# Recognition of an LprI-like domain by a nanobody

The target is a protein from Nitrobacteraceae annotated as containing a lysozyme inhibitor LprI N-terminal domain. The sequence used here may represent only one domain of it.

Target sequence: MVFLIVILPIAPAQAMSRYVAVSAGSFFAAAARCEEQNLITPGQAEYLLRALDPYLSKSDKENMATGDAHGKKNSQVFVEAEKKWVSFTPDATSCYRVQGVLDDYRAQLGE

The binder is a nanobody of 125 residues, with this starting sequence: DVQLVESGGGLVQPGGSLRLSCAASGFTFSLATMGWFRQAPGKEREFIGAIAPFTSRTYYAISERGRFTISRDNSKNTLYLQMNSLRPEDTAVYYCAAAERISIFPELPKVYDYWGQGTLVTVSS

Folding the sequences together gives this model.
């Protein structure tokens, strides 16, 4: 999953590709599952979503919602690089990786 | 043009140590997820570990926990792999890889956009 921006929205913003937006939505579904299991810092995923919201187009939000719904229903994350749904079970290992992505995003934002 | 050039491979005795380097150019190193993989003859490419761009958090394959250490020096655009307590089964070509993205699946080779040509490590008496 990648929407870690190196690319600043300085030029006219383009919507995320469908694959990227679906991947992002499924990542947040996985993060919600990890939070329910107390395996990541509470509130961190919600904070990131709120920080991203001003930059998300309508189609981005629709595609993210699709990824979220599929990910929650099937316990899967969409891996954009492989264009495949991959099983995701919240446990110490998988949620350590989710926490790492959230932490790295926070560091990118200067927090 | 992107280049990743591994160095530091060679022949080492069992129980020995070796430090590999990967010199990077042609992309913004400090913004990339960097990974190490290896491939022994006749085997599939195997993930060793990865290091995140902003936190430098590291992720290791379960089998390599405790013996290998990944680090990066953004001022030198260089990725490192410190290997200790080497065994004959560590004999392989070692590859560095770079991705201009973050993933919860850094073990997947398709996450990485750029690959080095590899450096041979031989662990033998």
């Amino acid at each position: 999953m990648v929407f870690l921006i190196v690319i600043l929205p300085i030029a006219p913003a383009q919507a995320m590709s469908r694959y990227v937006a679906v991947s992002a939505g499924s990542f947040f579904a996985a993060a919600a599952r990890c939070e329910e299991q107390n395996l990541i810092t509470p509130g961190q995923a919600e904070y990131l979503l709120r920080a991203l919201d001003p930059y998300l187009s309508k189609s981005d939000k629709e595609n993210m919602a699709t990824g979220d719904a599929h990910g929650k229903k099937n316990s899967q994350v969409f891996v954009e690089a492989e264009k495949k749904w991959v099983s995701f079970t919240p446990d110490a290992t998988s949620c350590y990786r989710v926490q790492g992505v959230l932490d790295d995003y926070r560091a990118q934002l200067g927090e | 043009d992107v280049q990743l050039v591994e160095s530091g491979g060679g022949l080492v005795q069992p129980g020995g140590s070796l430090r590999l380097s990967c010199a990077a150019s042609g992309f913004t190193f400090s913004l990339a997820t960097m990974g190490w993989f290896r491939q022994a003859p006749g085997k599939e490419r195997e993930f060793i570990g990865a290091i995140a761009p902003f936190t430098s958090r590291t992720y290791y394959a379960i089998s390599e926990r405790g013996r290998f250490t990944i680090s990066r020096d953004n001022s030198k655009n260089t990725l490192y792999l410190q290997m200790n307590s080497l065994r004959p089964e560590d004999t392989a070509v070692y590859y560095c890889a770079a991705a201009e993205r973050i993933s919860i699946f850094p073990e997947l080779p398709k996450v990485y956009d750029y690959w080095g040509q590899g450096t041979l490590v031989t662990v033998s008496s």

The site on the target combines a helix running from Tyr96 to Gln108 with neighbouring strands that carry Val77, Val79 and Val86. Charged residues, including Glu82, Arg97, Asp103 and Asp104, lie among the nonpolar ones. The nanobody approaches through two of its binding loops, CDR2 and CDR3. Numbering is sequential along each chain and follows no antibody scheme.

Every structure and binding effect described here is computed, and none is measured. Each round tests mutations against the baseline, meaning the best design so far.

## Round 1: I102P

Binder Ile102, in CDR3, rests against target Val101 and Asp104. With proline in its place, the design is predicted to bind far more weakly. No reliable pose emerges. Proline restricts the backbone and removes an amide hydrogen, so it may distort the loop.

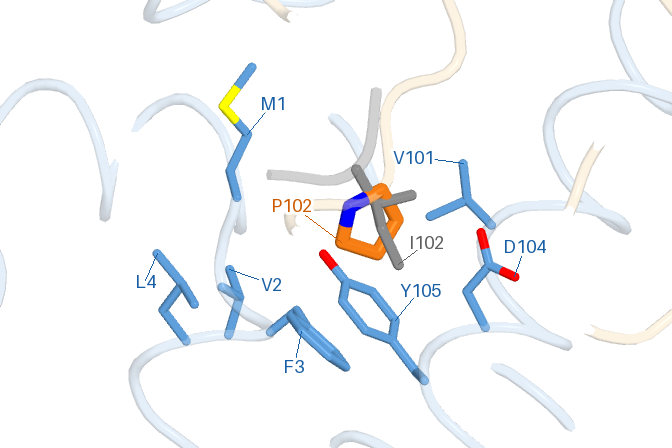
I102P near target Val101, Asp104 and Tyr105, with the old side chain in gray, the new one in orange and target residues in blue. Dashes in these pictures mark polar contacts in a single prediction; a bond that most other predictions lack is treated as absent in the text.

## Round 2: F54L and F105I

Two binder rings give way to aliphatic side chains. Phe54 in CDR2 covers target Asp104, Ala107 and Gln108 and hydrogen-bonds to Asp104 through its backbone, while Phe105 in CDR3 covers target Val77, Val79 and Val86. The variant is far inferior by the score, and its placement is uncertain. Smaller side chains may leave either surface poorly covered.

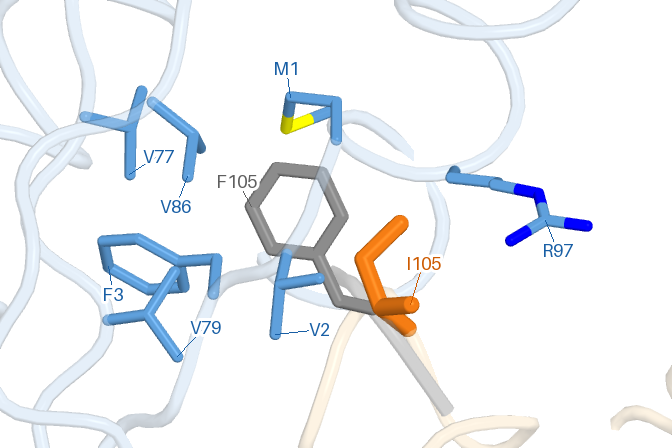
F105I beside target Val77, Val79 and Val86.

## Round 3: P53R and R57P

In CDR2, binder Pro53 touches target Asp104. Binder Arg57 lies over target Tyr96 and Gly100, with a hydrogen bond to Tyr96 and a salt bridge to Asp103. Exchanging the two residues makes predicted binding much weaker. Although no dependable geometry results, a lost charge pair and a relocated proline are both plausible causes.

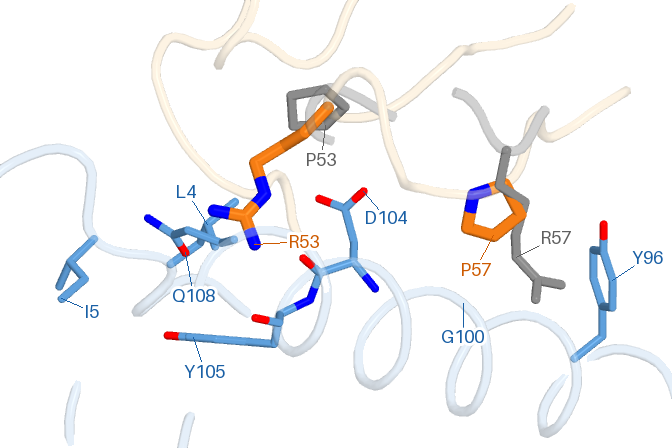
R57P and P53R, overlaid on the baseline pose, near target Tyr96, Gly100 and Asp104.

## Round 4: Y59Q and S103F

Binder Tyr59 in CDR2 leans on target Tyr96 and Arg97, whereas binder Ser103 in CDR3 only grazes target Val101. The double mutant is inferior by the score and cannot be placed with confidence. Glutamine may lack the flat packing surface of the ring, or phenylalanine may crowd the serine's space.

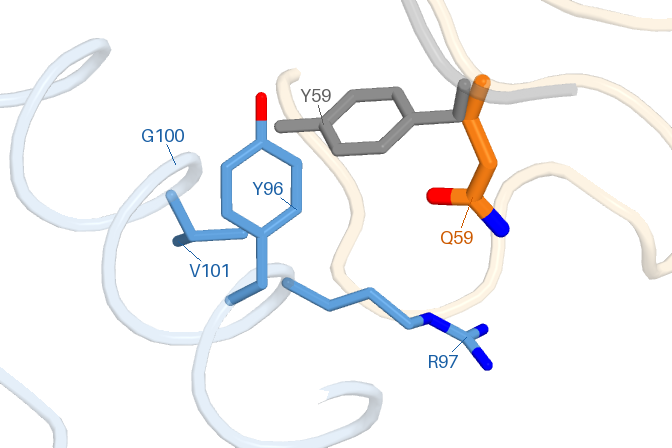
Y59Q beside target Tyr96 and Arg97.

## Round 5: Y59W and E107Q

Both mutations alter partners of target Arg97: binder Tyr59 lies against it, and binder Glu107 in CDR3 forms a salt bridge with it. The design is predicted to bind far more weakly. Its contacts are unresolved, but glutamine cannot supply the negative charge, and tryptophan may be too bulky.

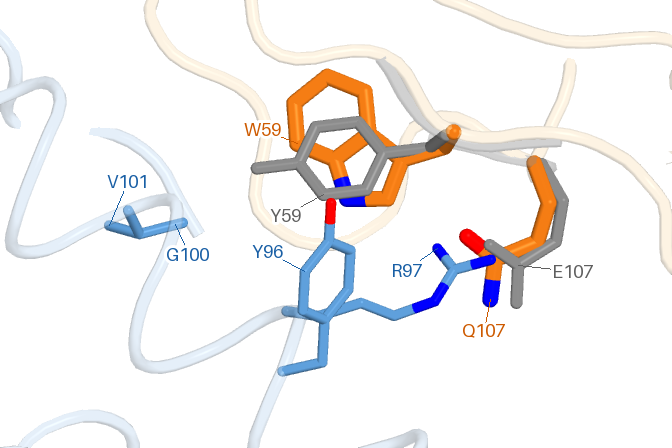
Y59W and E107Q, overlaid on the baseline pose, with target Tyr96 and Arg97.

## Round 6: L31D and E107N

Binder Leu31, in CDR1, has no persistent target contact and becomes aspartate. Binder Glu107, the ionic partner of target Arg97, becomes asparagine. By the score, this pair is far inferior, and it yields no trustworthy pose. Loss of the charge at 107 is shared with round 5, which points to the salt bridge without isolating it.

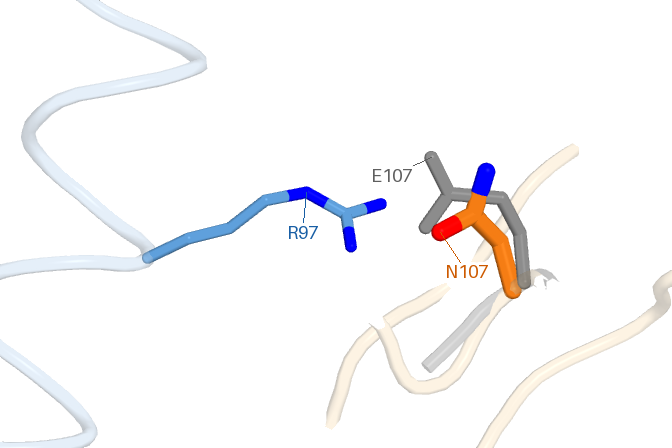
E107N, overlaid on the baseline pose, next to target Arg97.

## Round 7: K110V

Valine replaces binder Lys110, a CDR3 residue lying against target Glu82. Predicted binding weakens. The valine still meets Glu82 and also reaches target Ala81, so contact itself survives. A positive charge near the glutamate probably helps even without a defined salt bridge.

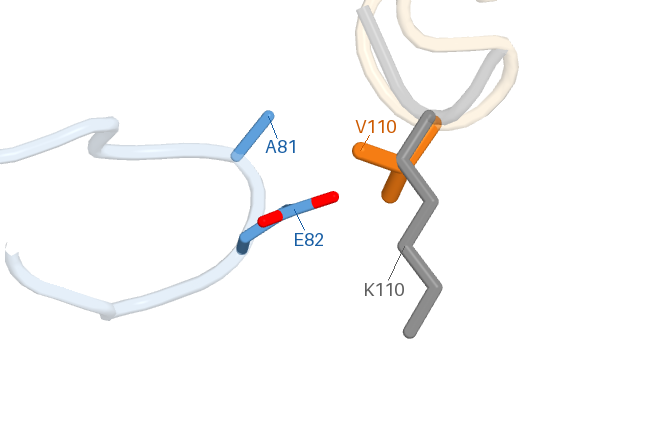
K110V beside target Ala81 and Glu82.

## Round 8: P53N and E100I

Binder Pro53 sits against target Asp104, while binder Glu100 in CDR3 makes no lasting contact. Mutating both gives a design that is inferior by the score.

The new asparagine only brushes Asp104, and the isoleucine skims target Leu4 and Val6. Binder Phe54 and Ile104 lose their backbone hydrogen bonds to target Asp104 and Arg97, respectively, and binder Ile102 parts from Asp104. These scattered losses suggest that both loops sit less well.

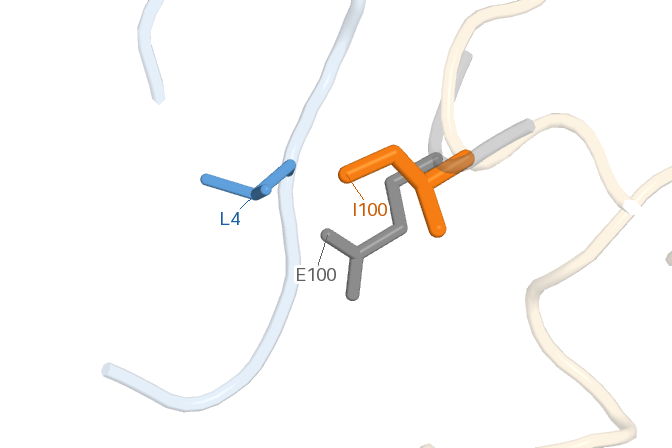
E100I near target Leu4.

## Round 9: P53N and I104F

P53N, facing target Asp104, now accompanies a mutation of binder Ile104. This CDR3 residue occupies a pocket formed by target Phe27, Val77, Phe88, Arg97, Val98 and Val101, and its backbone bonds to Arg97. The variant is predicted to bind far more weakly and has no settled pose. The loss exceeds that of round 8, hinting that the ring fits poorly, although that round also included E100I.

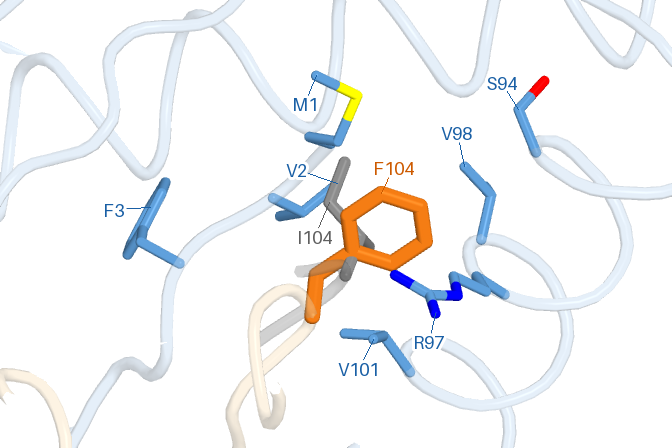
I104F among target Ser94, Arg97, Val98 and Val101.

## Round 10: I102L

The baseline is still the starting design, and its Ile102, which touches target Val101 and Asp104, becomes leucine. This variant is predicted to bind more tightly and becomes the baseline.

Leucine keeps both contacts and adds target Tyr105. The two isomers have the same size, but leucine branches farther from the backbone, which probably brings a methyl group within reach of the ring.

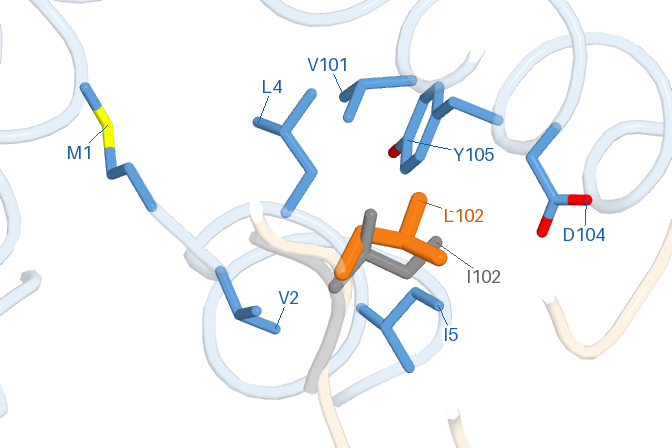
I102L beside target Val101, Asp104 and Tyr105.

## Round 11: L102A

Binder Leu102, spanning target Val101, Asp104 and Tyr105, is shortened to alanine. The result is inferior by the score, so leucine stays. Alanine holds no stable contact, supporting the idea that this position needs enough nonpolar length to reach the helix.

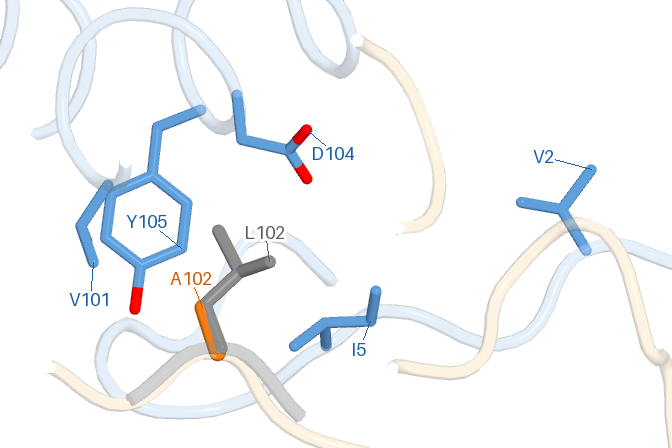
L102A opposite target Val101, Asp104 and Tyr105.

## Round 12: L102F and S103A

The same binder leucine now becomes phenylalanine, while its neighbour Ser103, in light contact with target Val101, loses its hydroxyl. Binding is predicted to be far weaker. With no credible pose to inspect, crowding by the ring cannot be separated from a possible role of the serine in shaping the loop.

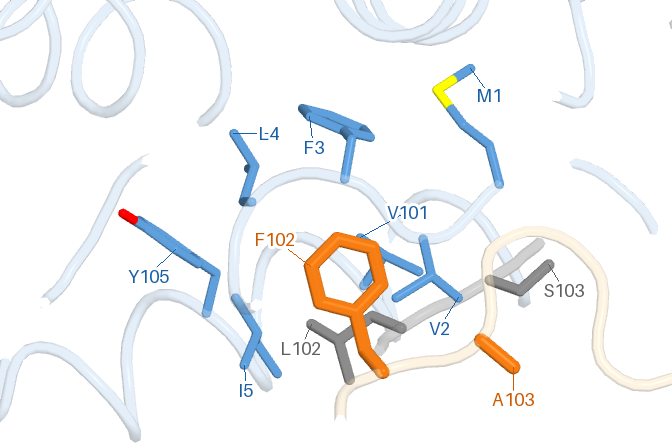
L102F and S103A, overlaid on the baseline pose, near target Val101 and Tyr105.

## Round 13: Y59F and S103I

Binder Tyr59, against target Tyr96 and Arg97, loses its hydroxyl, and binder Ser103, at the edge of target Val101, gains a branched side chain. The design is far inferior by the score, and its docking is uncertain. All three variants that replace Ser103 fare poorly, so serine may suit this loop, but each carries a second mutation.

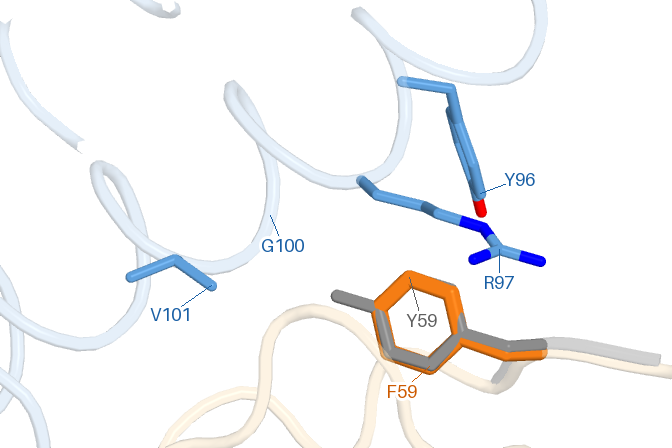
Y59F beside target Tyr96 and Arg97.

## Round 14: L31T and V111I

Binder Leu31 has no regular partner on the target, and binder Val111, in CDR3, just reaches target Ala81. Together the mutations are superior by the score, and both enter the baseline.

The threonine lightly touches target Ile10, while the isoleucine remains marginal at Ala81. Such faint contacts do not explain the gain, and neither mutation can be credited alone.

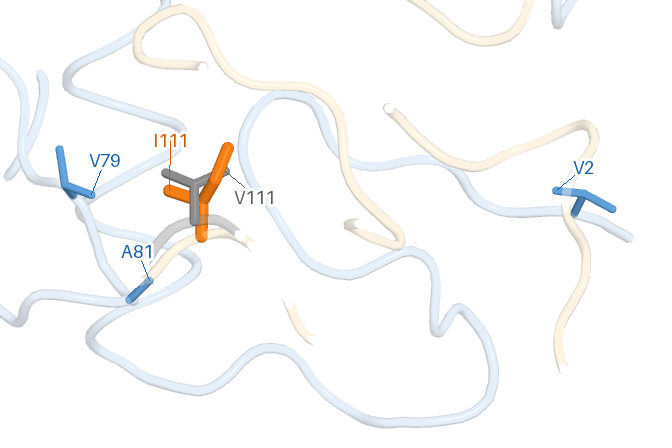
V111I near target Val79 and Ala81.

## Round 15: A32Y and L108R

Binder Ala32 in CDR1 makes no sustained contact, and binder Leu108 in CDR3 rests on target Val79 in the current baseline. The double mutant is predicted to bind more tightly and is carried forward.

The arginine lies along target Glu82 and Val86, forming a salt bridge with the glutamate. The tyrosine finds no steady partner, although binder Arg101 now meets target Val20. Either the charge pair or an indirect effect on loop shape could contribute.

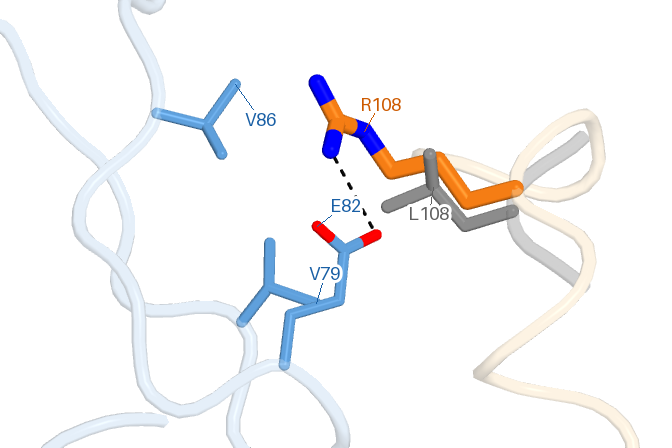
L108R with target Val79, Glu82 and Val86.

## Round 16: R57Y and Y59R

Two CDR2 residues trade identities: Arg57, which bonds to target Tyr96 and Asp103, and Tyr59, which covers target Tyr96 and Arg97. The exchange is far inferior by the score and leaves no reliable pose. It plausibly withdraws a positive charge from Asp103 and sets it beside the like-charged Arg97.

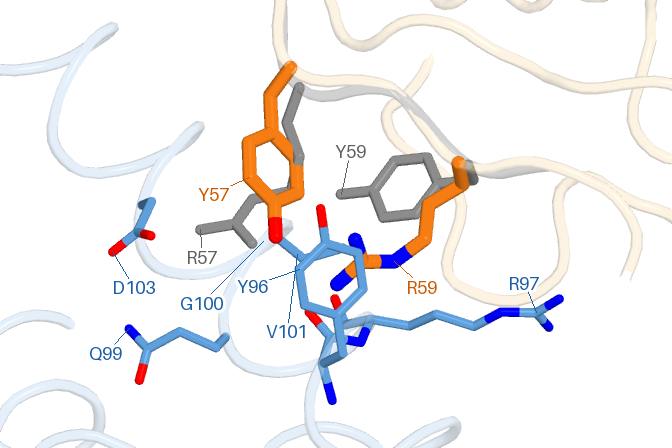
R57Y and Y59R, overlaid on the baseline pose, with target Tyr96, Arg97 and Asp103.

## Round 17: R108L

Binder Arg108, paired with target Glu82 and touching Val86, reverts to leucine. Predicted binding is about unchanged, and the baseline keeps arginine.

Leucine returns to target Val79, and binder Arg57 loses its hydrogen bond to target Tyr96. The Glu82 salt bridge therefore seems dispensable. Because this variant retains A32Y, that mutation is the likelier source of the gain in round 15, though no direct contact accounts for it.

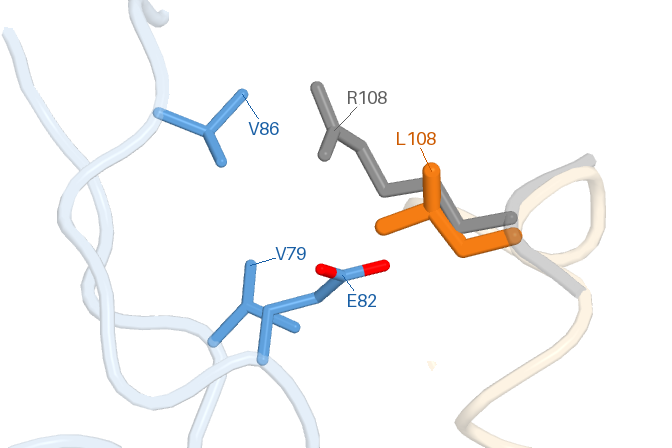
R108L with target Val79, Glu82 and Val86.

## Round 18: I104Y

Tyrosine replaces binder Ile104 in the largely nonpolar pocket around target Phe27, Val77 and Val101. This single mutant is predicted to bind far more weakly.

The tyrosine gains a hydrogen bond to the backbone of target Ser94 but no longer packs against Val77 or Val101. Binder Arg101 and Pro106 also lose target Val20 and Arg97, respectively, while binder Arg108 gains target Val79. The added bond apparently cannot offset a poorer fit, in keeping with the phenylalanine variant of round 9.

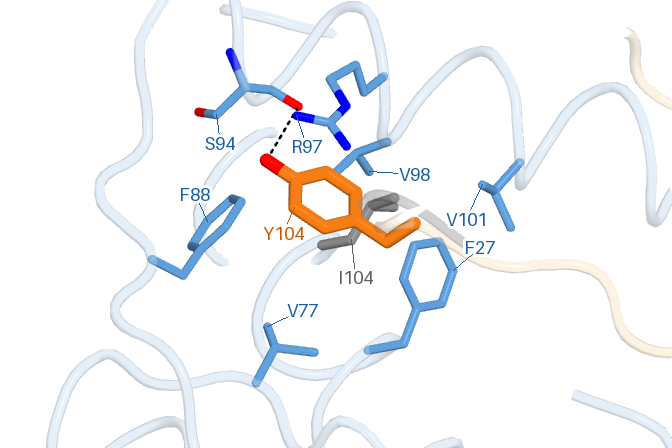
I104Y among target Phe27, Val77, Phe88, Ser94 and Val101.

## Round 19: P53L and L102F

Binder Pro53 touches target Asp104, and binder Leu102 now contacts target Val6 as well as Val101, Asp104 and Tyr105. Enlarging both gives a design far inferior by the score.

The phenylalanine reaches target Gln108 but gives up Val6, and the new leucine holds no contact. Binder Phe54 and Thr55 lose their backbone hydrogen bonds to target Asp104, and Phe54 no longer packs against it. Removing the proline may loosen CDR2, or the larger ring may displace it.

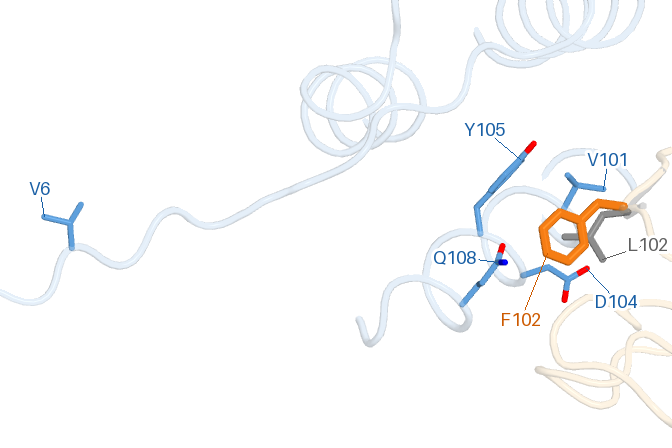
L102F beside target Val6, Val101, Asp104, Tyr105 and Gln108.

## The resulting design

The best design is that of round 15, which carries L31T, A32Y, I102L, L108R and V111I. It is predicted to bind far more tightly than the starting design. Its confidently modelled interface keeps the original core, and binder Arg101 adds packing against target Val6 and Val20 and a salt bridge to target Glu80.

Final sequence: DVQLVESGGGLVQPGGSLRLSCAASGFTFSTYTMGWFRQAPGKEREFIGAIAPFTSRTYYAISERGRFTISRDNSKNTLYLQMNSLRPEDTAVYYCAAAERLSIFPERPKIYDYWGQGTLVTVSS

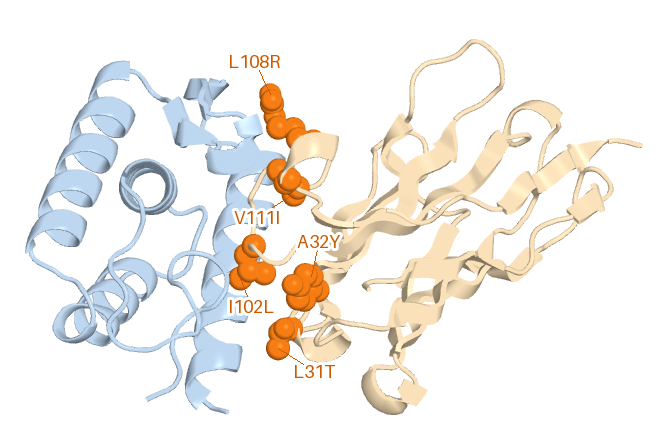
The whole final complex, with the target in pale blue, the binder in pale orange and side chains that differ from the start as orange spheres.

## What this target wants from a binder

The predictions favor well-fitted aliphatic side chains at the centre of CDR3: isoleucine at 104 for the pocket, and leucine at 102 for the helix surface around target Tyr105. Beside them, binder Phe105 covers the valines of the target's strands.

In CDR2, the favored arrangement has Pro53, Phe54 and Thr55 gathered around target Asp104, with the binder's Tyr59 ring against target Tyr96 and Arg97. Complementary charges flank this core, as binder Arg57 meets target Asp103, binder Glu107 meets target Arg97, and binder Lys110 lies near target Glu82. Much of this evidence comes from paired mutations, so individual contributions remain uncertain.

Binder position 108 accepts either arginine or leucine. At the binder's periphery, the predictions favor Thr31 together with Ile111, and probably Tyr32, for reasons the contacts leave open.

They argue against aromatic rings at binder positions 102 and 104, proline or alanine at 102, and valine at 110. Variants that replace Pro53 or Ser103, neutralize Glu107 or move the charge of Arg57 also fare poorly. An additional contact seems to help only when the existing packing and backbone hydrogen bonds survive.